# Substitutions in a nanobody against a bacterial endonuclease

A methionine on a helix of this bacterial endonuclease sits where two loops of a nanobody meet, offering them both a flexible, greasy side chain and a backbone to hydrogen-bond with.

The target: MGRDNKDIVKRKVYRSKWEKGLVITERIPRNIDPFIAGMIVGFTMGEGSFYVRIGQSKTYTCGYSIQPAFSITLKRSDKKFLTFIRKKLKCGKVTVRKNVVEYTVVNFTDIVEVIIPFFSKYPLKNVKAKDFLFFKIVCYKIMNGEAKRKEGIKKILSIRKYMNDGGTKIRKYQDLYKEDDL

The starting nanobody: EVQLVESGGGVVQPGGSLRLSCAASGFKKKFMYWYWYRQAAGIERELIASIFTRRVHLYVDSVKGRFTISRDNSENTMYLQMNSLRAEDTGLYYCAAGVNGGVMSPPFEGFNYWGQGTLVTVSS

Predicted starting complex, target first:
Amino acid sequence: MGRDNKDIVKRKVYRSKWEKGLVITERIPRNIDPFIAGMIVGFTMGEGSFYVRIGQSKTYTCGYSIQPAFSITLKRSDKKFLTFIRKKLKCGKVTVRKNVVEYTVVNFTDIVEVIIPFFSKYPLKNVKAKDFLFFKIVCYKIMNGEAKRKEGIKKILSIRKYMNDGGTKIRKYQDLYKEDDL
Amino acid sequence: EVQLVESGGGVVQPGGSLRLSCAASGFKKKFMYWYWYRQAAGIERELIASIFTRRVHLYVDSVKGRFTISRDNSENTMYLQMNSLRAEDTGLYYCAAGVNGGVMSPPFEGFNYWGQGTLVTVSS
């Protein structure tokens, strides 16, 4: 069943519950040109990805790290455009590969101080809006310390399976949680 | 040994302001999370504000808009600016800090450190 205007109240309460009391002061200027913001949103809808990586580390209580990341991948000839995006967002790296160029944000402070506020203010208008919602939920759980505990990691992996590939990659992590833990 | 020391408490009239400080010593790295708790008579200690980065803060509804949490990592110090104080803000204010905590739900693990508290009294 699709979400219509009557369901907007529930969506606002859901996001408000996660964001209740939370204040994020943006590092980028409030006066970013709306045209430039629109370009970033548009290219993200087409070529961007919000994703969650799992790493191993002995410095974490559970031996795992949850690594949210944002990227835009374009043809190598578009390096100047990704460099322009990096300059406007004031975070991330532009990496040139054989046939592609990639703008990537992996630093968690940059994700919560720039990426989350930017796309919360300038919403995506396609299926990636759902990916961003789940990405934001995972980042909030990390900020709330849940990634330091086995049960929190299980919930994060449960959310991750609904991102991007509809659960195709989830089988690597099925031993860590069950479908109904979400 | 790590110690947290609060300062800045006192007696103030309703509508007044106070600025609390919490200074850490004995810890060579920076805490990831800082917290302010308060405890009124007959009530359990409650979280009122927390800070993850200089730009990522959390406030409970009763203090949002009136209180501002901040941190100075170079001085290993956290602050709470309290404006428009009310009688119900009276209580003992504790700072806490940790490395394995969270912004919204501080940890119960053994990495939290607590101060002794500083008394804030709001009365006519």

That methionine is target Met143, numbering sequentially along each chain rather than by an antibody scheme. The binder's CDR3 loop holds it and Asn144, while CDR2 also pairs with the target's backbone from Gly21 to Thr25. All complexes here are modeled, and every outcome is a prediction, not a measurement.

## Thr53Ile + Val56Lys

Is Thr53Ile + Val56Lys likely to hurt the interaction? Yes, predicted binding weakens. In CDR2, Thr53 hydrogen-bonds to target Glu113 and Val56 rests on target Ile24. Isoleucine lacks the hydroxyl, and lysine brings charge to a greasy spot. Either could be responsible, and the variant has no reliable model.

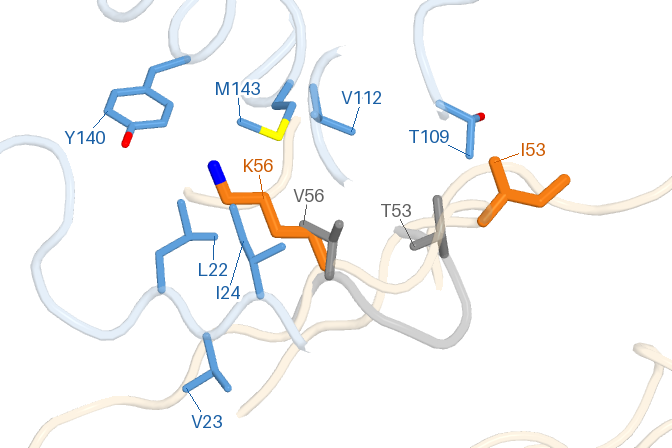
Thr53Ile + Val56Lys laid onto the earlier pose near target Ile24 and Val112, with old side chains gray, new ones orange and target residues blue. In every panel, a dashed line is a polar contact in that particular model; the discussion ignores those that don't recur across predictions.

## Arg55His

Is Arg55His likely to make the binder stickier? No, predicted binding is about unchanged. Arg55 in CDR2 pairs its backbone with target Thr25 and lies against Thr25, Arg27 and Glu113. Histidine keeps most of this and adds a hydrogen bond to Thr25, apparently an even trade. The start remains the working design.

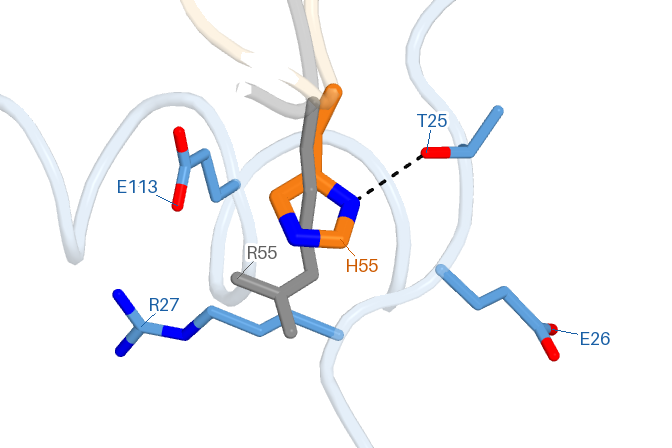
Arg55His beside target Thr25, Arg27 and Glu113.

## Arg55Thr + Leu58Ala

True or false: Arg55Thr + Leu58Ala would boost affinity. False; predicted affinity drops, and the binder's placement becomes uncertain. Threonine may fall short of target Arg27 and Glu113, while alanine trims the CDR2 leucine that covers target Gly21. Their effects cannot be separated.

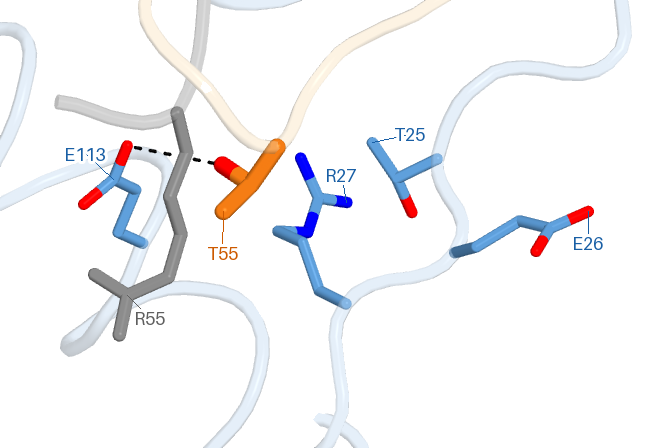
Arg55Thr with target Thr25, Arg27 and Glu113.

## Gly102Tyr

Any binding penalty from Gly102Tyr? Yes, a predicted penalty. Gly102 in CDR3 just grazes target Met143, Asn144 and Gly145. No dependable pose emerges with tyrosine, perhaps because the loop needs glycine's small size or backbone freedom.

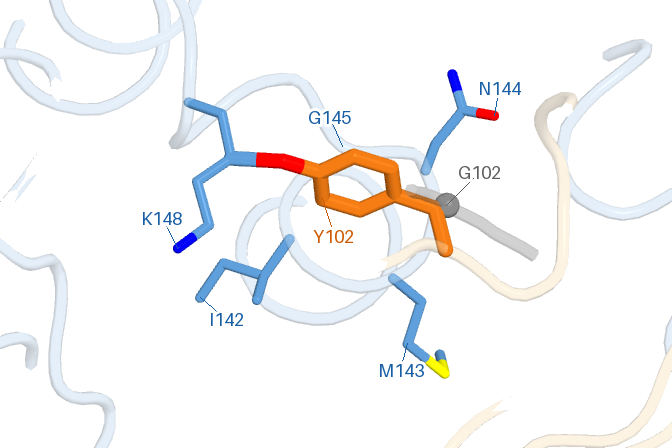
Gly102Tyr near target Met143, Asn144 and Gly145.

## Arg55Asn

Could Arg55Asn hurt the interaction? Yes, it is expected to, and the complex cannot be modeled with confidence. Asparagine is polar, but may offer less surface than arginine or histidine to lay against target Arg27 and Glu113.

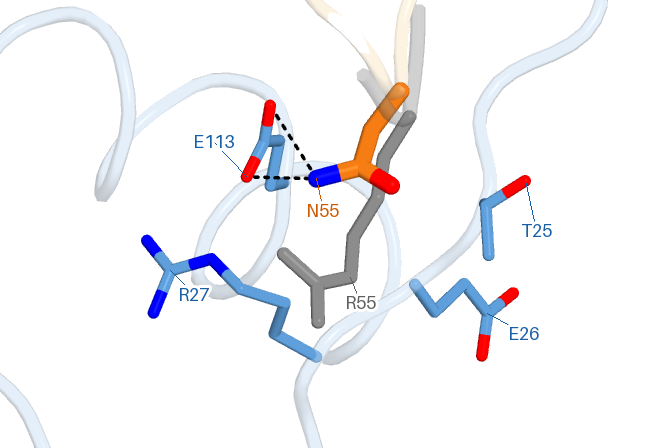
Arg55Asn beside target Thr25, Arg27 and Glu113.

## Arg55Trp

Does Arg55Trp make the binder stickier? No, it is predicted to be less sticky, with no settled pose. Tryptophan has ample surface, but its rigid double ring may not fit where arginine lies along target Thr25, Arg27 and Glu113.

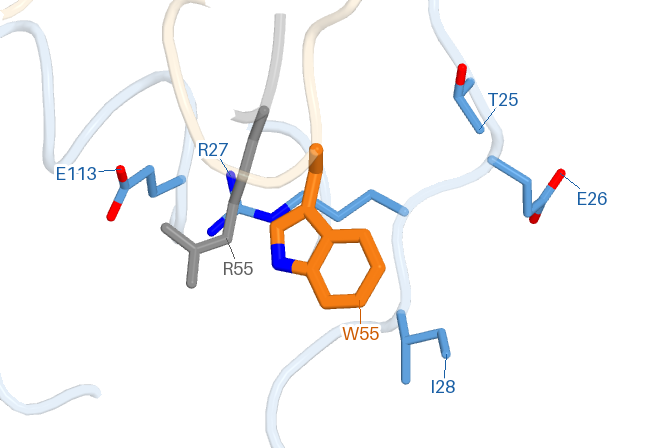
Arg55Trp among target Thr25, Arg27, Ile28 and Glu113.

## Tyr33His + Gly102Ala

True or false: Tyr33His + Gly102Ala would raise affinity. False; computed affinity goes down. Tyr33 in CDR1 skims target Ile142 and Met143, close to where binder Gly102 passes. The new contacts are uncertain. A need for glycine would fit both substitutions at 102, but the histidine may contribute.

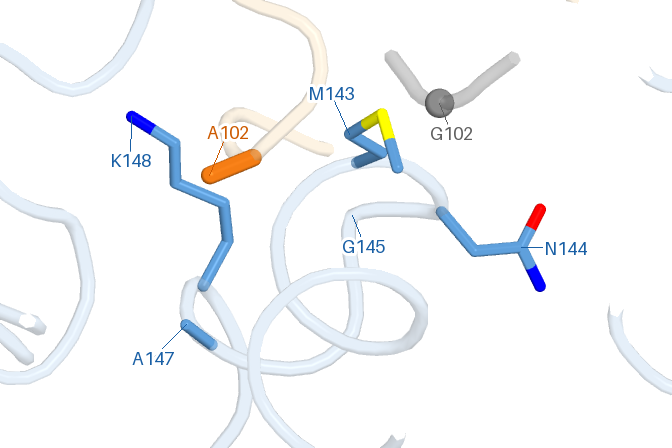
Gly102Ala laid onto the earlier pose near target Met143, Asn144 and Gly145.

## Val56Trp

Any penalty from Val56Trp? Yes, modeled binding suffers. Valine is compact, suits an extended backbone and sits against target Ile24. Tryptophan may crowd the paired strands, though there is no trustworthy pose to confirm it.

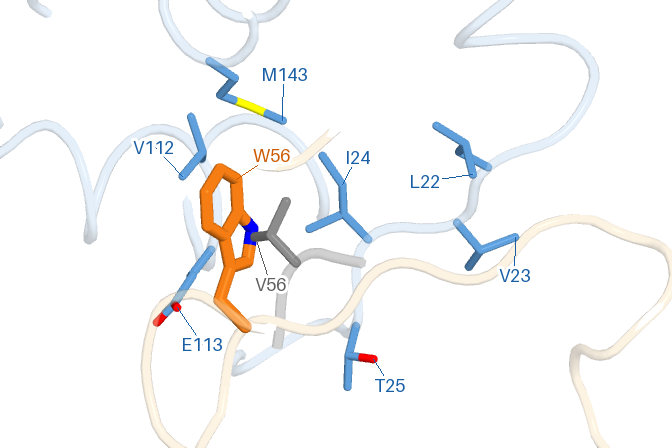
Val56Trp facing target Leu22, Ile24 and Val112.

## His57Ala

Is His57Ala likely to hurt the interaction? No, it is predicted to help. This CDR2 position bonds backbone to backbone with target Val23 both before and after, so the contacts do not explain the gain. The variant becomes the working design.

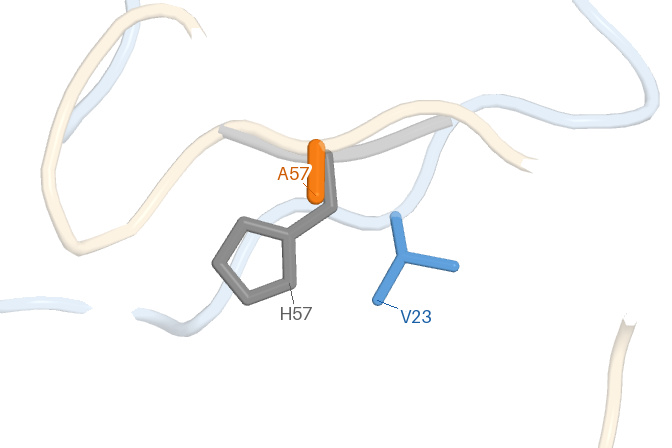
His57Ala next to target Val23.

## Val103Ile

Is Val103Ile likely to make the binder stickier? Yes, stickier by prediction. In the working design, Val103 in CDR3 makes a backbone hydrogen bond with target Met143. Isoleucine keeps it and, one carbon larger, presses against target Trp18 and Met143.

That hydrophobic contact seems to outweigh the loss of a salt bridge between binder Asp61 and target Lys20. Ile103 joins Ala57 in the working design.

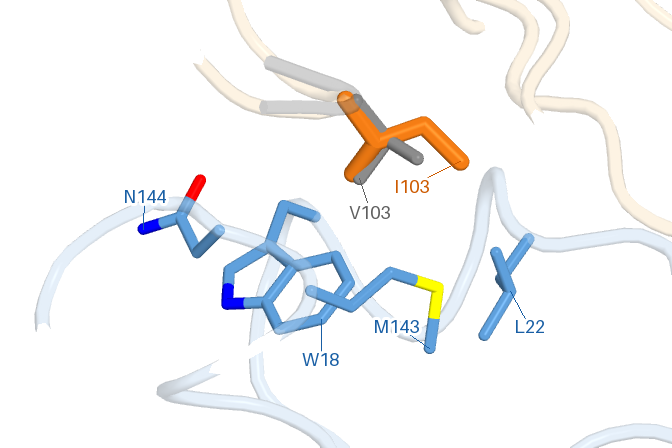
Val103Ile with target Trp18, Leu22 and Met143.

## Ile103Tyr + Glu109Gly

True or false: Ile103Tyr + Glu109Gly would boost affinity. True, predicted affinity rises greatly. Tyr103 retains the bond to target Met143, extends the packing from Trp18 and Met143 to Leu22 and Asn144, and hydrogen-bonds to the backbone of Trp18. A ring tipped with a hydroxyl suits a greasy patch with a polar edge.

Elsewhere, binder Tyr33 settles on target Met143, binder Gly101 pairs with target Gly145, and the Asp61 salt bridge returns. Binder Val56 loses a contact with target Val112, and binder Lys64 a hydrogen bond to target Lys20.

Position 109 in CDR3 has no lasting target contact as either residue. Tyrosine is the easier explanation, but glycine could reshape the loop, so the credit belongs to the pair. Both are carried forward.

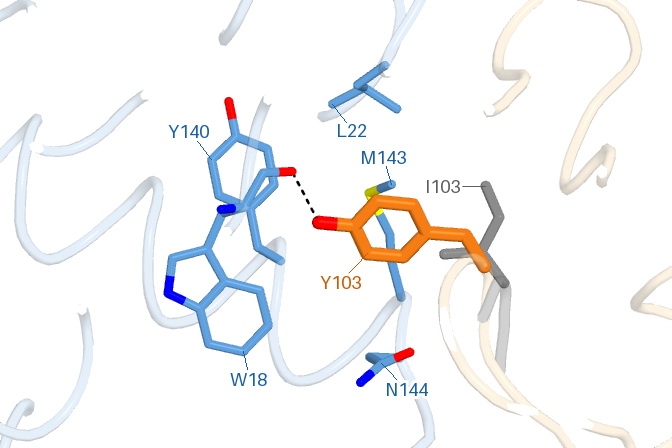
Ile103Tyr among target Trp18, Leu22, Met143 and Asn144.

## Ser105Asn + Phe108Gln

Any binding penalty from Ser105Asn + Phe108Gln? None is predicted, and no bonus either. In CDR3, asparagine gives up serine's hydrogen bonds to target Asn144, and glutamine loses phenylalanine's contact with target Lys148. Binder Gly101 also releases target Gly145, while binder Val99 gains a backbone hydrogen bond to Lys148, which may compensate. The working design stays as it is.

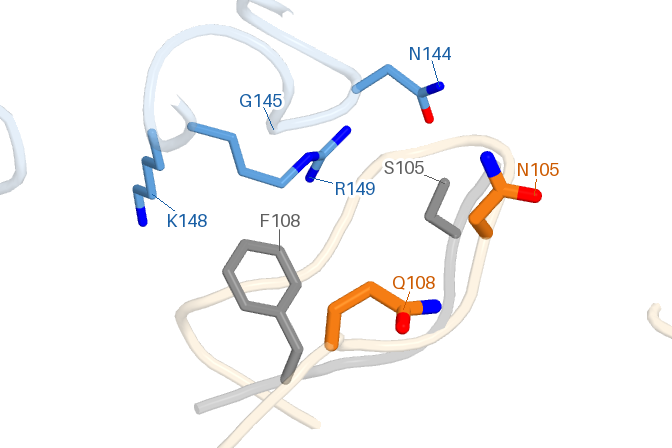
Ser105Asn + Phe108Gln near target Asn144 and Lys148.

## Val56Tyr

Would Val56Tyr hurt the interaction? Yes, the predicted damage is large. Valine's fit against target Ile24 gives way to a complex with no convincing arrangement. As with tryptophan, the ring is plausibly too bulky.

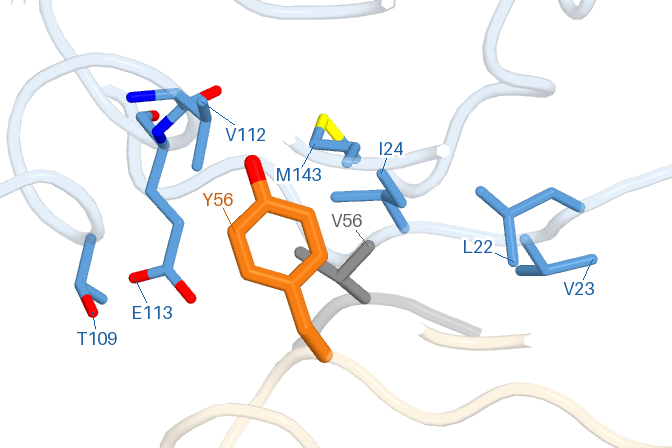
Val56Tyr facing target Leu22, Ile24 and Val112.

## Tyr33Ile

Does Tyr33Ile make the binder stickier? No, modeled binding stays about level. In the working design, Tyr33 leans on target Met143 and hydrogen-bonds to its backbone. Isoleucine only brushes it, and the bond from binder Gly101 to target Gly145 disappears. These contacts appear dispensable, but the substitution is not kept.

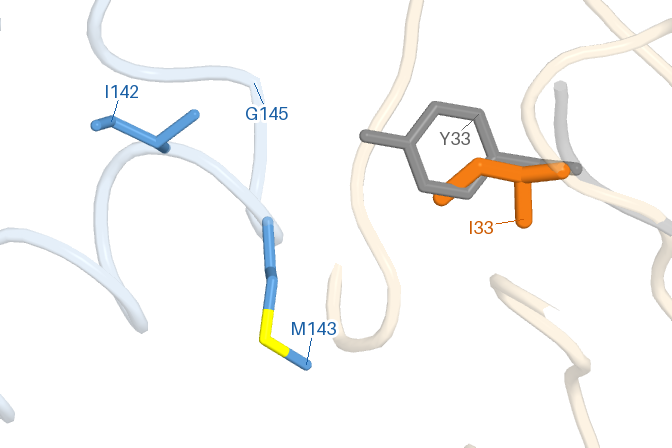
Tyr33Ile beside target Ile142, Met143 and Gly145.

## Val56Phe

True or false: Val56Phe would boost affinity. False; predicted affinity falls steeply. Phenylalanine reaches beyond target Ile24 to Leu22, Val112 and Met143, but the binder moves and its Tyr103 comes off target Trp18. Making room for one ring seems to spoil the fit of another, so added local contact can be a poor bargain.

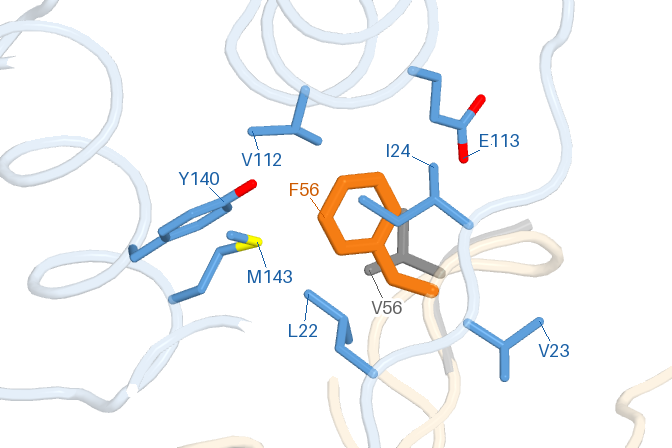
Val56Phe among target Leu22, Ile24, Val112 and Met143.

## Tyr33Phe

Any penalty from Tyr33Phe? None is expected, nor any bonus. Without the hydroxyl, the hydrogen bond to target Met143 goes and the ring makes only glancing contact, while binder Val56 now touches that methionine. This again suggests a tolerant position, and the working design keeps Tyr33.

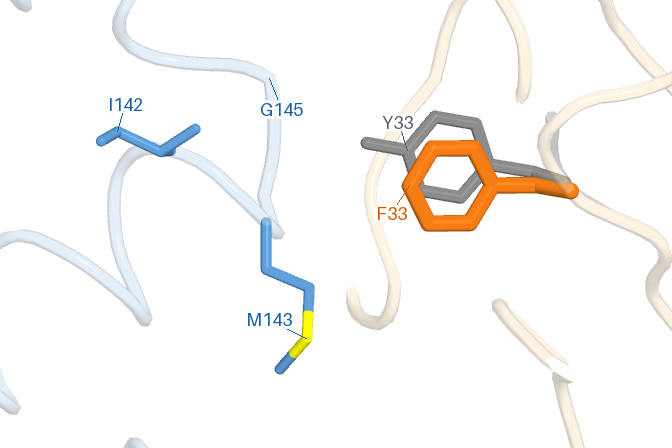
Tyr33Phe beside target Ile142, Met143 and Gly145.

## His57Ala + Val103Tyr + Glu109Gly

The highest-ranked design in the series differs from the start by His57Ala + Val103Tyr + Glu109Gly. It is predicted to bind far better, with a confidently modeled interface.

Its sequence: EVQLVESGGGVVQPGGSLRLSCAASGFKKKFMYWYWYRQAAGIERELIASIFTRRVALYVDSVKGRFTISRDNSENTMYLQMNSLRAEDTGLYYCAAGVNGGYMSPPFGGFNYWGQGTLVTVSS

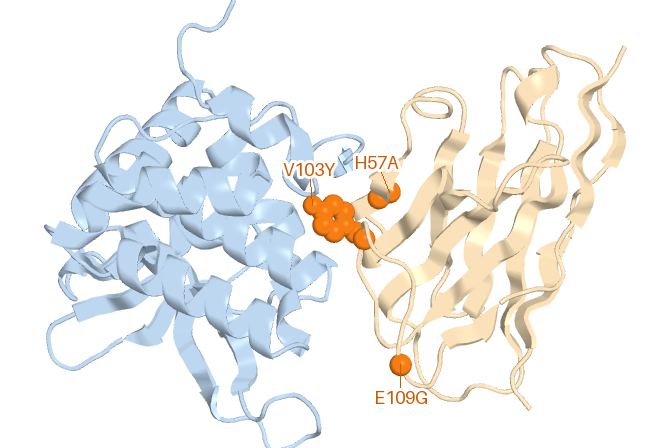
The whole final complex, with the target pale blue, the binder pale orange and side chains that differ from the start as orange spheres.

## What this target wants

The predictions favor a CDR2 whose backbone at positions 55, 57 and 59 pairs with target Thr25, Val23 and Gly21. Along it, they prefer arginine or histidine at 55, compact valine at 56 and alanine over histidine at 57. Binder Phe52 on target Phe108 and Met143, and binder Thr53 on target Glu113, complete that side, though neither is varied alone.

In CDR3, they favor glycine at 102 and a larger hydrophobic side chain at 103 that reaches target Trp18 and Met143. Tyrosine does best there, in the company of Gly109. Binder positions 33, 105 and 108 show some tolerance.

The predictions argue against aromatic rings at 56, asparagine or tryptophan at 55, and probably any side chain at 102. Added bulk is favored only where it fits without pushing the binder out of place.